# Fitting a nanobody to a DprA winged helix domain

How does a binder grip a surface where oily side chains lie beside acidic ones? Covering hydrocarbon is favorable, but covering a carboxylate or backbone group strips away water that a polar partner must replace. This is the problem posed by a patch of helices and loops on the DprA winged helix domain-containing protein from Hydrogenophaga.

The target sequence: MLYTKTPQAWSTLPHPDVLGREAHTVILMANGRRSLRELSLLIGSDVTDLAFELCESGYLQPAAPAAQEQLLNE

The starting nanobody (VHH): EVQLVESGGGLVQAGGSLRLFCAASGFTVSDYNIAWLRQAPGKRREWVALISVRGRALYADSVKDRFTISRDNAKNTVSLQMNSLKPEDTAIYFCARQPGPRYDLWGQGTQVTVSS

Computed backbone of the complex, before any changes:
Amino acid sequence: MLYTKTPQAWSTLPHPDVLGREAHTVILMANGRRSLRELSLLIGSDVTDLAFELCESGYLQPAAPAAQEQLLNE
Amino acid sequence: EVQLVESGGGLVQAGGSLRLFCAASGFTVSDYNIAWLRQAPGKRREWVALISVRGRALYADSVKDRFTISRDNAKNTVSLQMNSLKPEDTAIYFCARQPGPRYDLWGQGTQVTVSS
Repeated sequence: MLYTKTPQAWSTLPHPDVLGREAHTVILMANGRRSLRELSLLIGSDVTDLAFELCESGYLQPAAPAAQEQLLNE
Repeated sequence: EVQLVESGGGLVQAGGSLRLFCAASGFTVSDYNIAWLRQAPGKRREWVALISVRGRALYADSVKDRFTISRDNAKNTVSLQMNSLKPEDTAIYFCARQPGPRYDLWGQGTQVTVSS
């Protein structure tokens, strides 16, 4: 699963103290092009559960191609 | 034992103002990030504002410059001042405690209805 930032995430990026270092780094590196495996390797720990928590809290969202969503809505 | 209770919701005309309160019991409100979220009918719950442990206020773009989150440590409450209200602000408003990346405590919600 690939993740991208939500508007809530963009608001928190300048303020790493809000969620703490590890959560902030996961959000920062979630660019829609990195798998959870790649994020975990870059960060040096398994961030699968943290990424799901950030998604449930509204900081991350699944990266779906905007064209696919537009095609499904047509 | 720990609890959040929202209050202050109601019916208001567009352009009006409303102040919501989030009362905490069983814990000290300044020890946690506290957020306001809202859920409109048929929509997903969306984040509105957050006040951090250090007192930093963050806002969703849709409410920036119209809403103000603040904390009253003496009363152990967080409040949301909502100005220049629009019909699209109509929702159930929830406060939630965020000790880490997830919300671990929610209030029951308070209804805000903005008539056009």

All structures and binding outcomes here come from computation, and none from measurement. Residues are numbered sequentially along each chain, not by an antibody scheme. Every mutation is in the binder, and each variant is built on and compared with the best design so far.

## 1. Ile34Met

What happens when a branched CDR1 side chain becomes a flexible one? Predicted affinity is essentially unchanged. Neither residue makes steady contact with the target, so the swap probably leaves the interface alone. The starting design stays.

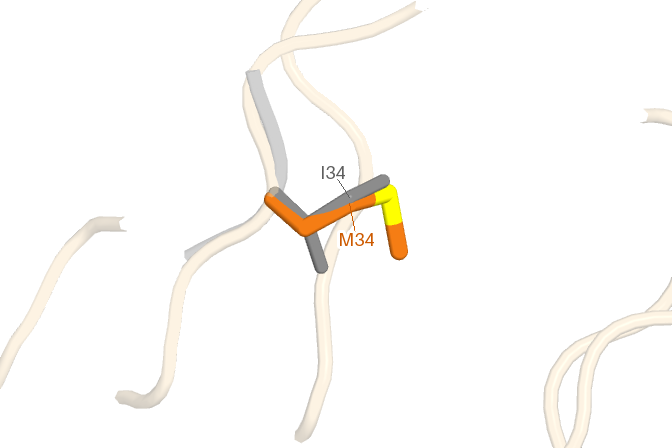
Ile34Met, with no target residue near enough to draw; close-ups show old side chains in gray, new ones in orange and target residues in blue. In every panel, a dashed line is a polar contact in that particular model; the discussion ignores those that don't recur across predictions.

## 2. Arg102Ser

How does a small, neutral residue fare at this CDR3 position? The modelled interaction is about as strong as before. Arginine packs against the target's Glu53 and forms a salt bridge with it, while serine only grazes Glu53 and Ser57. The bridge seems dispensable, although new packing between binder Leu58 and target Val18 may compensate. Serine is not adopted.

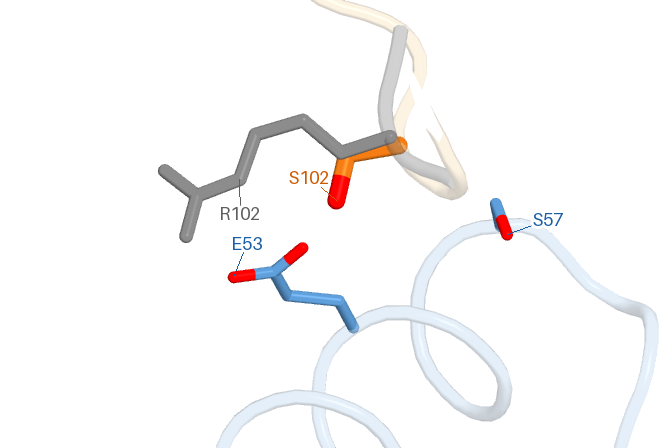
Arg102Ser beside target Glu53 and Ser57.

## 3. Leu50Phe + Arg54Tyr + Arg56Ile

What if CDR2 trades two positive charges and a leucine for more hydrophobic residues? Predicted affinity decreases. The originals lie against the target's Val18, Asp17 and His15 respectively, with Arg56 also hydrogen bonding to His15. The variant cannot be placed reliably, and the three effects cannot be separated. All are dropped.

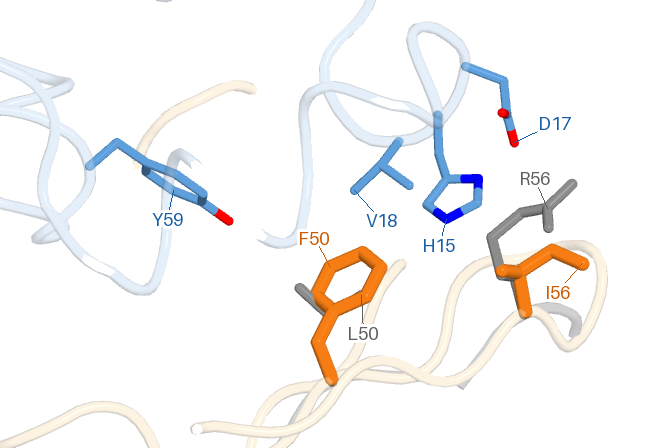
Leu50Phe and Arg56Ile overlaid on the earlier pose, near target His15, Asp17, Val18 and Tyr59.

## 4. Arg102Glu

And if the charge at position 102 is reversed? The variant is predicted to bind more weakly, so arginine stays. No dependable pose emerges, but glutamate would put an acid where arginine pairs with target Glu53. Since neutral serine is tolerated, repulsion is a likelier cause than the missing salt bridge.

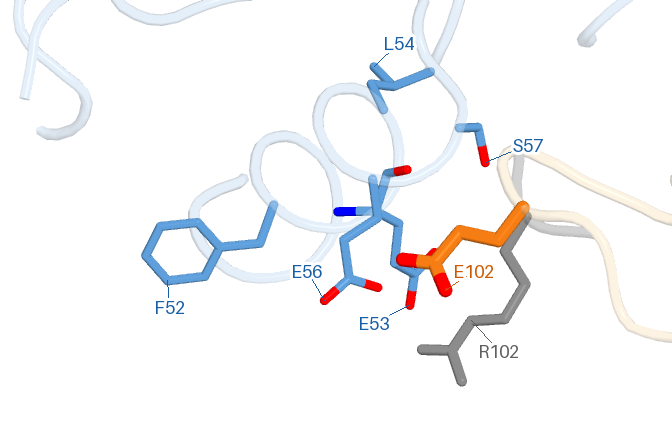
Arg102Glu overlaid on the earlier pose, near target Glu53, Glu56 and Ser57.

## 5. Leu58Asn

What does a polar amide do in place of this CDR2 leucine? The modelled interaction gets weaker, and the binding geometry becomes uncertain. Leucine rests against target Thr12. Asparagine is similar in size, which suggests that nonpolar character matters here. Leucine remains.

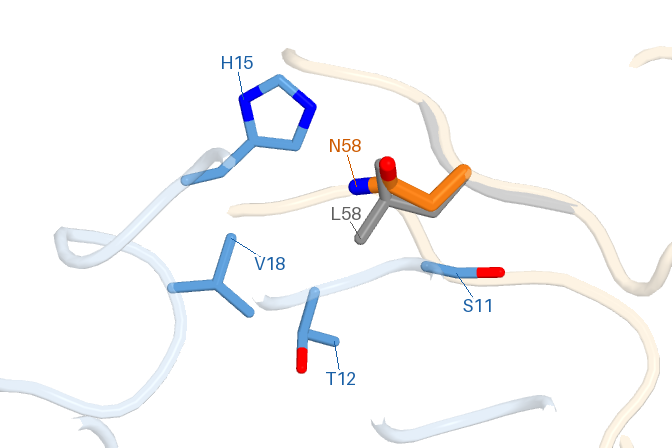
Leu58Asn overlaid on the earlier pose, near target Ser11, Thr12, His15 and Val18.

## 6. Gly100Pro

What follows when the most flexible residue becomes the most constrained, in CDR3? Predicted affinity increases greatly. Glycine hardly reaches target Leu19, whereas the proline ring packs against it. Proline may also hold the loop in a shape suited to binding.

Elsewhere, binder Leu58 gains contact with target Val18, while binder Leu50, Gln98 and Arg102 lose their packing against target Val18, Tyr59 and Glu53 respectively. This variant becomes the best design so far.

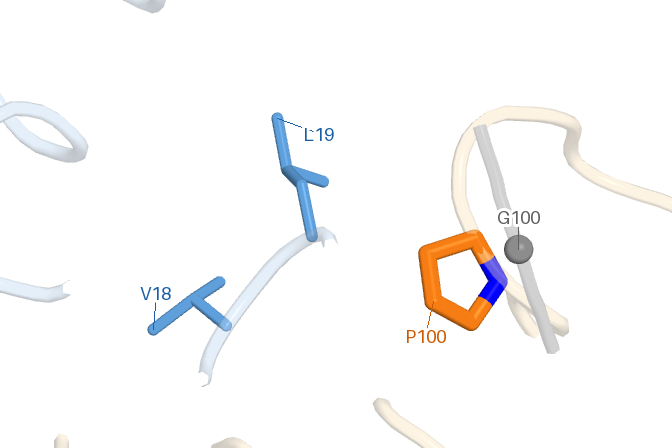
Gly100Pro beside target Val18 and Leu19.

## 7. Ser52Thr

How much does one extra methyl group in CDR2 matter? The modelled interaction gets much weaker. Serine lightly touches target Asp17 and Val18, and threonine brushes only Val18. Binder Trp47 gains packing on target Ser11, but binder Arg54 and Leu58 lose theirs on target Asp17 and Thr12. The branch may nudge the loop out of position. Serine stays.

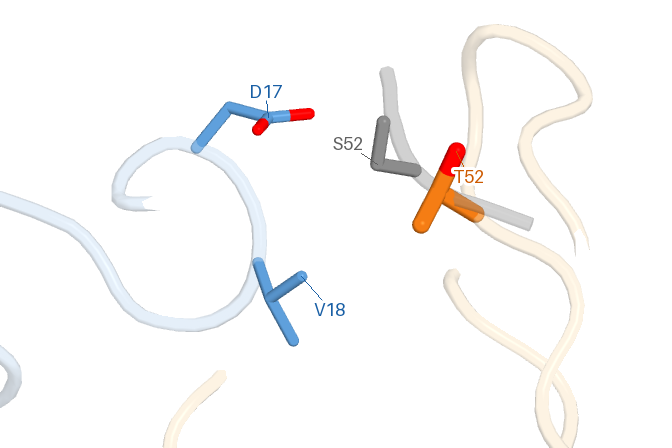
Ser52Thr beside target Asp17 and Val18.

## 8. Arg56Thr

What comes of replacing a long cation with a short alcohol in CDR2? The variant is predicted to bind more tightly. Threonine gives up arginine's hydrogen bond to target His15 but still packs there, adds packing on Val18 and hydrogen bonds to Asp17. Binder Ser52 now also bonds to Asp17, and both it and binder Leu50 pack on Val18.

Small hydroxyl-bearing residues appear to suit this target loop, satisfying its acid while letting hydrocarbon come close. Thr56 joins Pro100 in the best design so far.

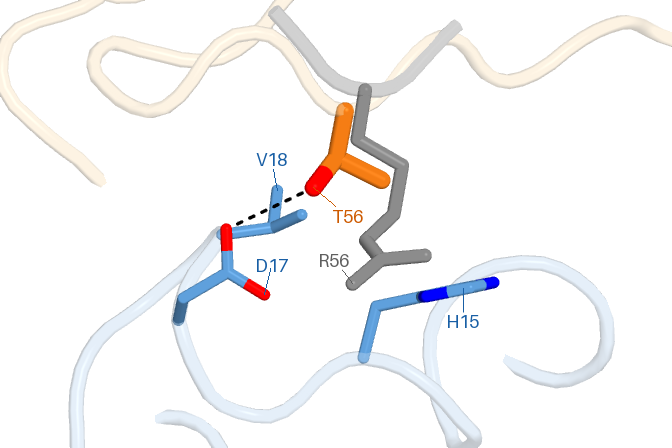
Arg56Thr beside target His15, Asp17 and Val18.

## 9. Asn33Asp + Leu50Tyr + Tyr59Ser

What about an acid in CDR1 and two size changes in CDR2? Predicted affinity decreases sharply, with no trustworthy pose. In the parent, Asn33 hydrogen bonds to the backbone of target Val18, binder Leu50 packs on that valine, and binder Tyr59 skims target Ser11. Disturbing both contacts with Val18 could be costly, though no mutation is isolated. None is kept.

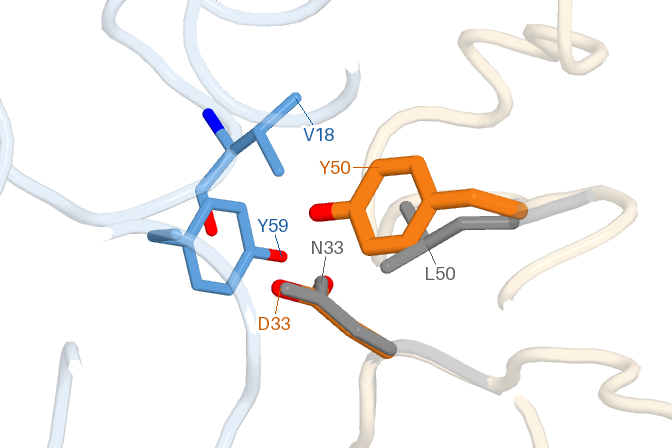
Leu50Tyr and Asn33Asp overlaid on the earlier pose, near target Val18 and Tyr59.

## 10. Asn33Ala + Arg54Asn + Tyr59Ala

How does shortening three side chains across CDR1 and CDR2 play out? The variant is predicted to bind far more weakly and is discarded. Binder Asn54 still packs on target Asp17, Ala59 still skims target Ser11, and Gln98 regains packing on target Tyr59. Ala33, however, loses the bond to the target's Val18 backbone. That loss is a plausible culprit, but the other mutations may contribute.

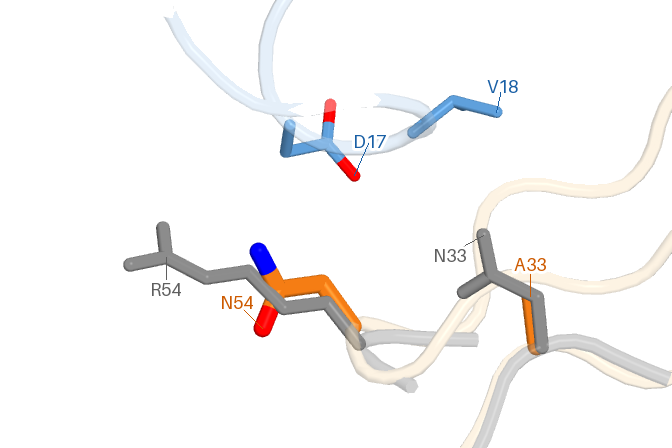
Arg54Asn and Asn33Ala near target Asp17 and Val18.

## 11. Asn33Met + Ser52Phe + Leu58His

What if a methionine enters CDR1 and two rings enter CDR2? The modelled interaction gets far weaker, and the nanobody sits differently. Binder Phe52 lands on the target's Leu50, Glu53 and Leu54, while His58 hydrogen bonds to target Glu22 and packs on it and Leu50. Met33 makes only glancing contacts. All three positions leave target Val18, and the new contacts apparently cannot compensate. The set is dropped.

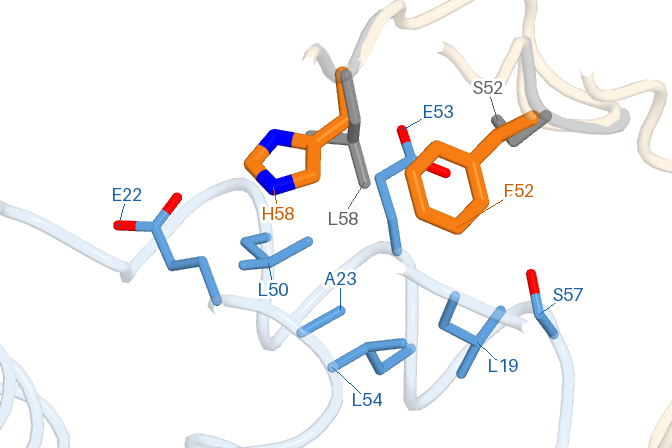
Leu58His and Ser52Phe with the old binder overlaid on the new pose, near target Glu22, Leu50, Glu53 and Leu54.

## 12. Arg54Lys

Does the kind of cation matter at this CDR2 position? Predicted affinity holds about level. Lysine packs against target Asp17 just as arginine does, so the guanidinium group seems to offer nothing special. The best design so far is unchanged.

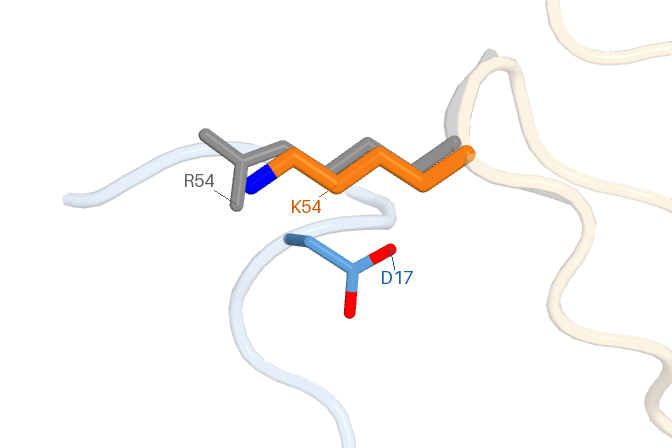
Arg54Lys beside target Asp17.

## 13. Pro100Gly

With Thr56 in place, what does returning to glycine do? Predicted affinity decreases steeply. Packing on target Leu19 fades to a light touch, binder Ser52 and Thr56 lose their hydrogen bonds to target Asp17, and Ser52 stops packing on Val18. Binder Arg102 gains packing and a salt bridge with target Glu53, apparently too little in exchange. Proline seems to support CDR2's fit too, and it stays.

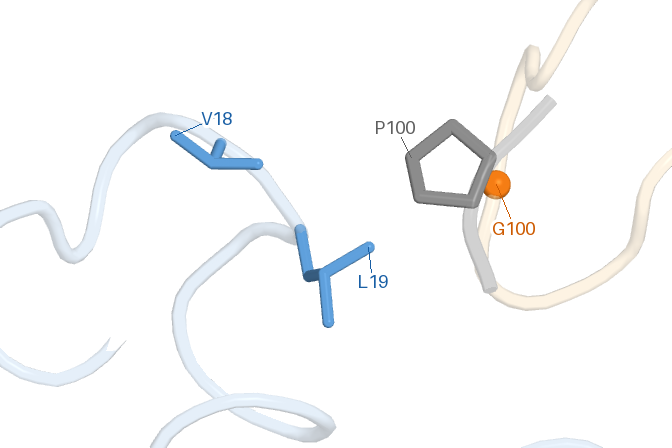
Pro100Gly beside target Val18 and Leu19.

## 14. Tyr103Phe

What is the effect of removing a hydroxyl from this CDR3 ring? The variant is predicted to bind more weakly, so tyrosine remains. Both rings pack on target Ser57, leaving the result unexplained by these contacts. The hydroxyl may matter because it can reach target Gln8, as in the starting design, but that bond is not seen in the immediate parent.

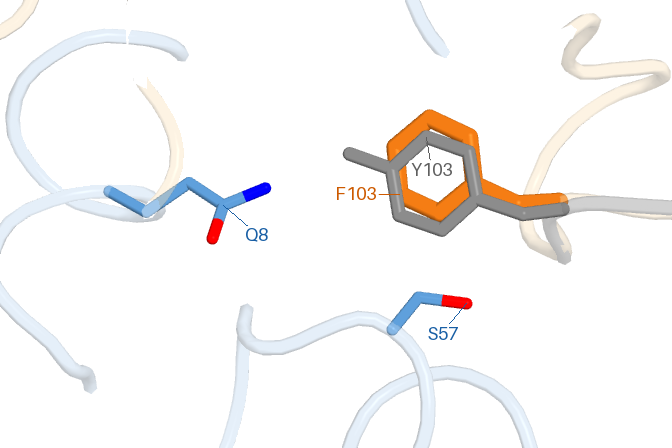
Tyr103Phe beside target Gln8 and Ser57.

## 15. Arg54Lys + Ala57Gln + Leu58Val

How do three closely spaced CDR2 mutations fare together? The modelled interaction gets stronger. Lys54 keeps the packing on target Asp17, and Gln57 just reaches target His15, where alanine has no steady contact. Val58 packs on target Ser11 and His15, in place of leucine's Thr12, His15 and Val18.

Lysine alone makes little difference, which points toward the other two or the combination, without singling one out. All three enter the best design so far.

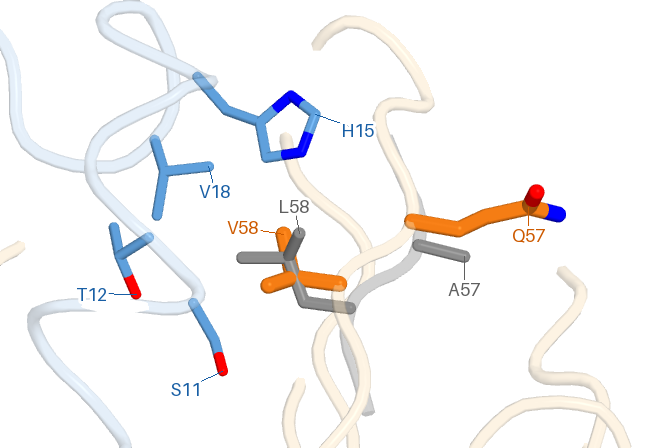
Leu58Val and Ala57Gln near target Ser11, Thr12, His15 and Val18.

## 16. Val58Met + Arg102Phe + Tyr103Arg

What if CDR2 takes a longer side chain while CDR3 swaps its cation and ring? Predicted affinity decreases markedly. Met58 packs on target Thr12, His15 and Val18. Phe102 lies against target Glu53 without a salt bridge, while Arg103 keeps tyrosine's contacts with target Gln8 and Ser57 and adds a bond to the Ser57 backbone.

Meanwhile, binder Ser52 and Pro101 lose packing on target Val18 and Glu53 respectively. The new residues may unsettle their neighbors, but blame cannot be assigned. None is retained.

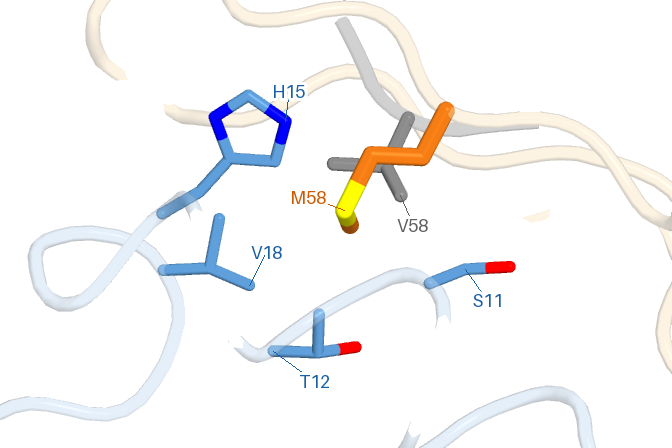
Val58Met near target Ser11, Thr12, His15 and Val18.

## 17. Pro100Gly

How does glycine fare alongside the revised CDR2? The modelled interaction gets weaker. Packing on target Leu19 again dwindles, and binder Tyr103 loses its hydrogen bond to target Gln8. The Leu19 contact follows proline in every comparison, suggesting that it contributes directly. Proline is kept.

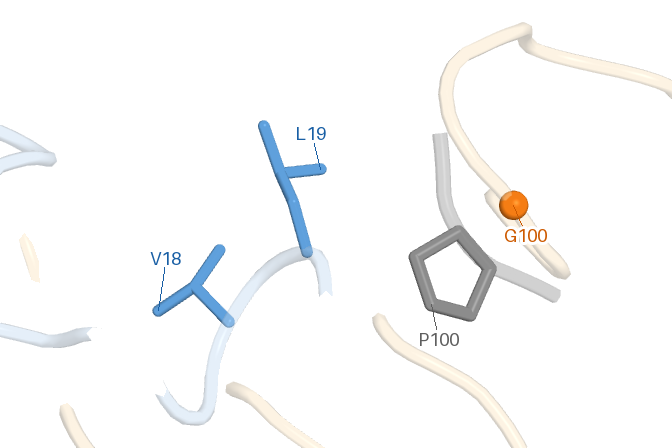
Pro100Gly beside target Val18 and Leu19.

## 18. Arg102Lys

What does lysine do at this CDR3 position? Predicted affinity barely moves. It packs against target Glu53 without arginine's salt bridge, which agrees with the serine result: the bridge appears optional. Arginine stays.

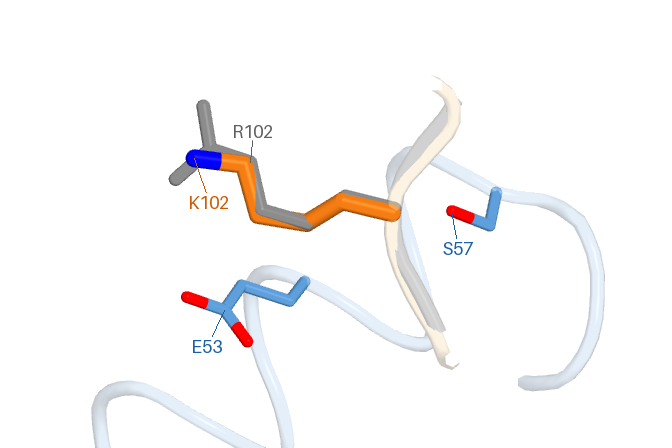
Arg102Lys beside target Glu53 and Ser57.

## 19. Asn33Phe

What happens when the CDR1 amide alone becomes an aromatic ring? The variant is predicted to bind much more weakly, and its placement is uncertain. Phenylalanine's side chain cannot reproduce the hydrogen bond to the target's Val18 backbone and may also crowd the site. This isolated mutation supports a role for Asn33, which is retained.

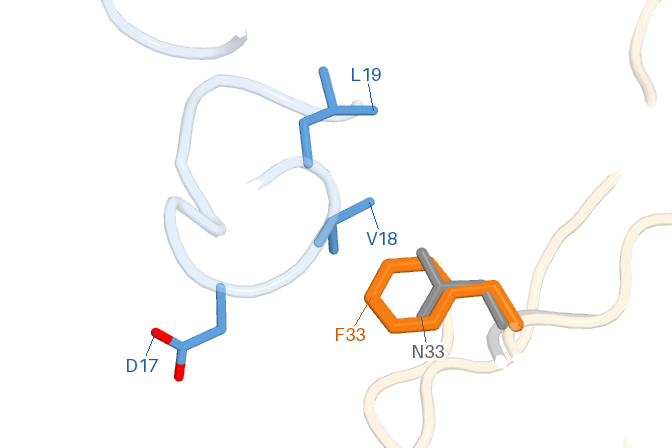
Asn33Phe overlaid on the earlier pose, near target Asp17, Val18 and Leu19.

## What this target wants from a binder

The best design overall is variant 15, carrying Arg54Lys + Arg56Thr + Ala57Gln + Leu58Val + Gly100Pro. Its interface is modelled with confidence, and it is predicted to bind far more tightly than the starting nanobody.

Its sequence: EVQLVESGGGLVQAGGSLRLFCAASGFTVSDYNIAWLRQAPGKRREWVALISVKGTQVYADSVKDRFTISRDNAKNTVSLQMNSLKPEDTAIYFCARQPPPRYDLWGQGTQVTVSS

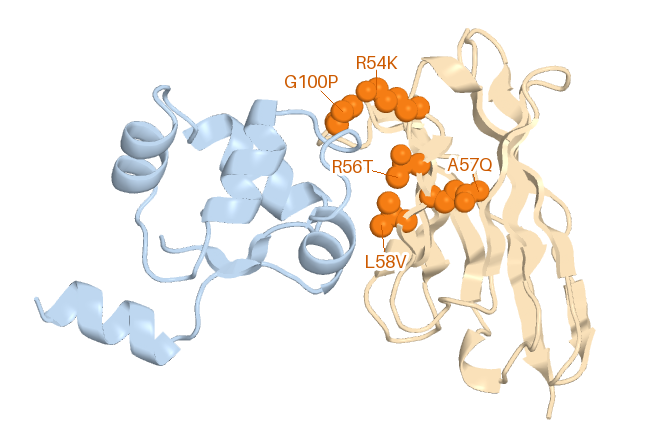
The final complex, with the target in pale blue, the binder in pale orange and side chains that differ from the start as orange spheres.

The predictions favor a close fit around the target loop from His15 to Leu19. On the binder, that means Asn33 bonding to its backbone, small hydroxyls at 52 and 56 meeting Asp17, Leu50 covering Val18, and Pro100 against Leu19. Position 58 suits a modest nonpolar residue, and 54 accepts arginine or lysine.

Around this core, binder Pro101 packs on target Leu50, Glu53 and Leu54 and bonds through its backbone to Ser57. Binder Gln98 bonds to target Tyr59, and framework Trp47 covers target Gln8 and Ser11. These three are never varied, so their importance is inferred from contacts alone. Tyrosine is preferred to phenylalanine at binder position 103, while 102 tolerates serine, lysine or arginine.

The predictions argue against replacing the binder's Asn33, enlarging Ser52 even by a methyl, or placing asparagine at 58, glycine at 100 or an acid at 102. They favor snug packing and well-placed neutral hydrogen bonds over added bulk or reliance on a salt bridge.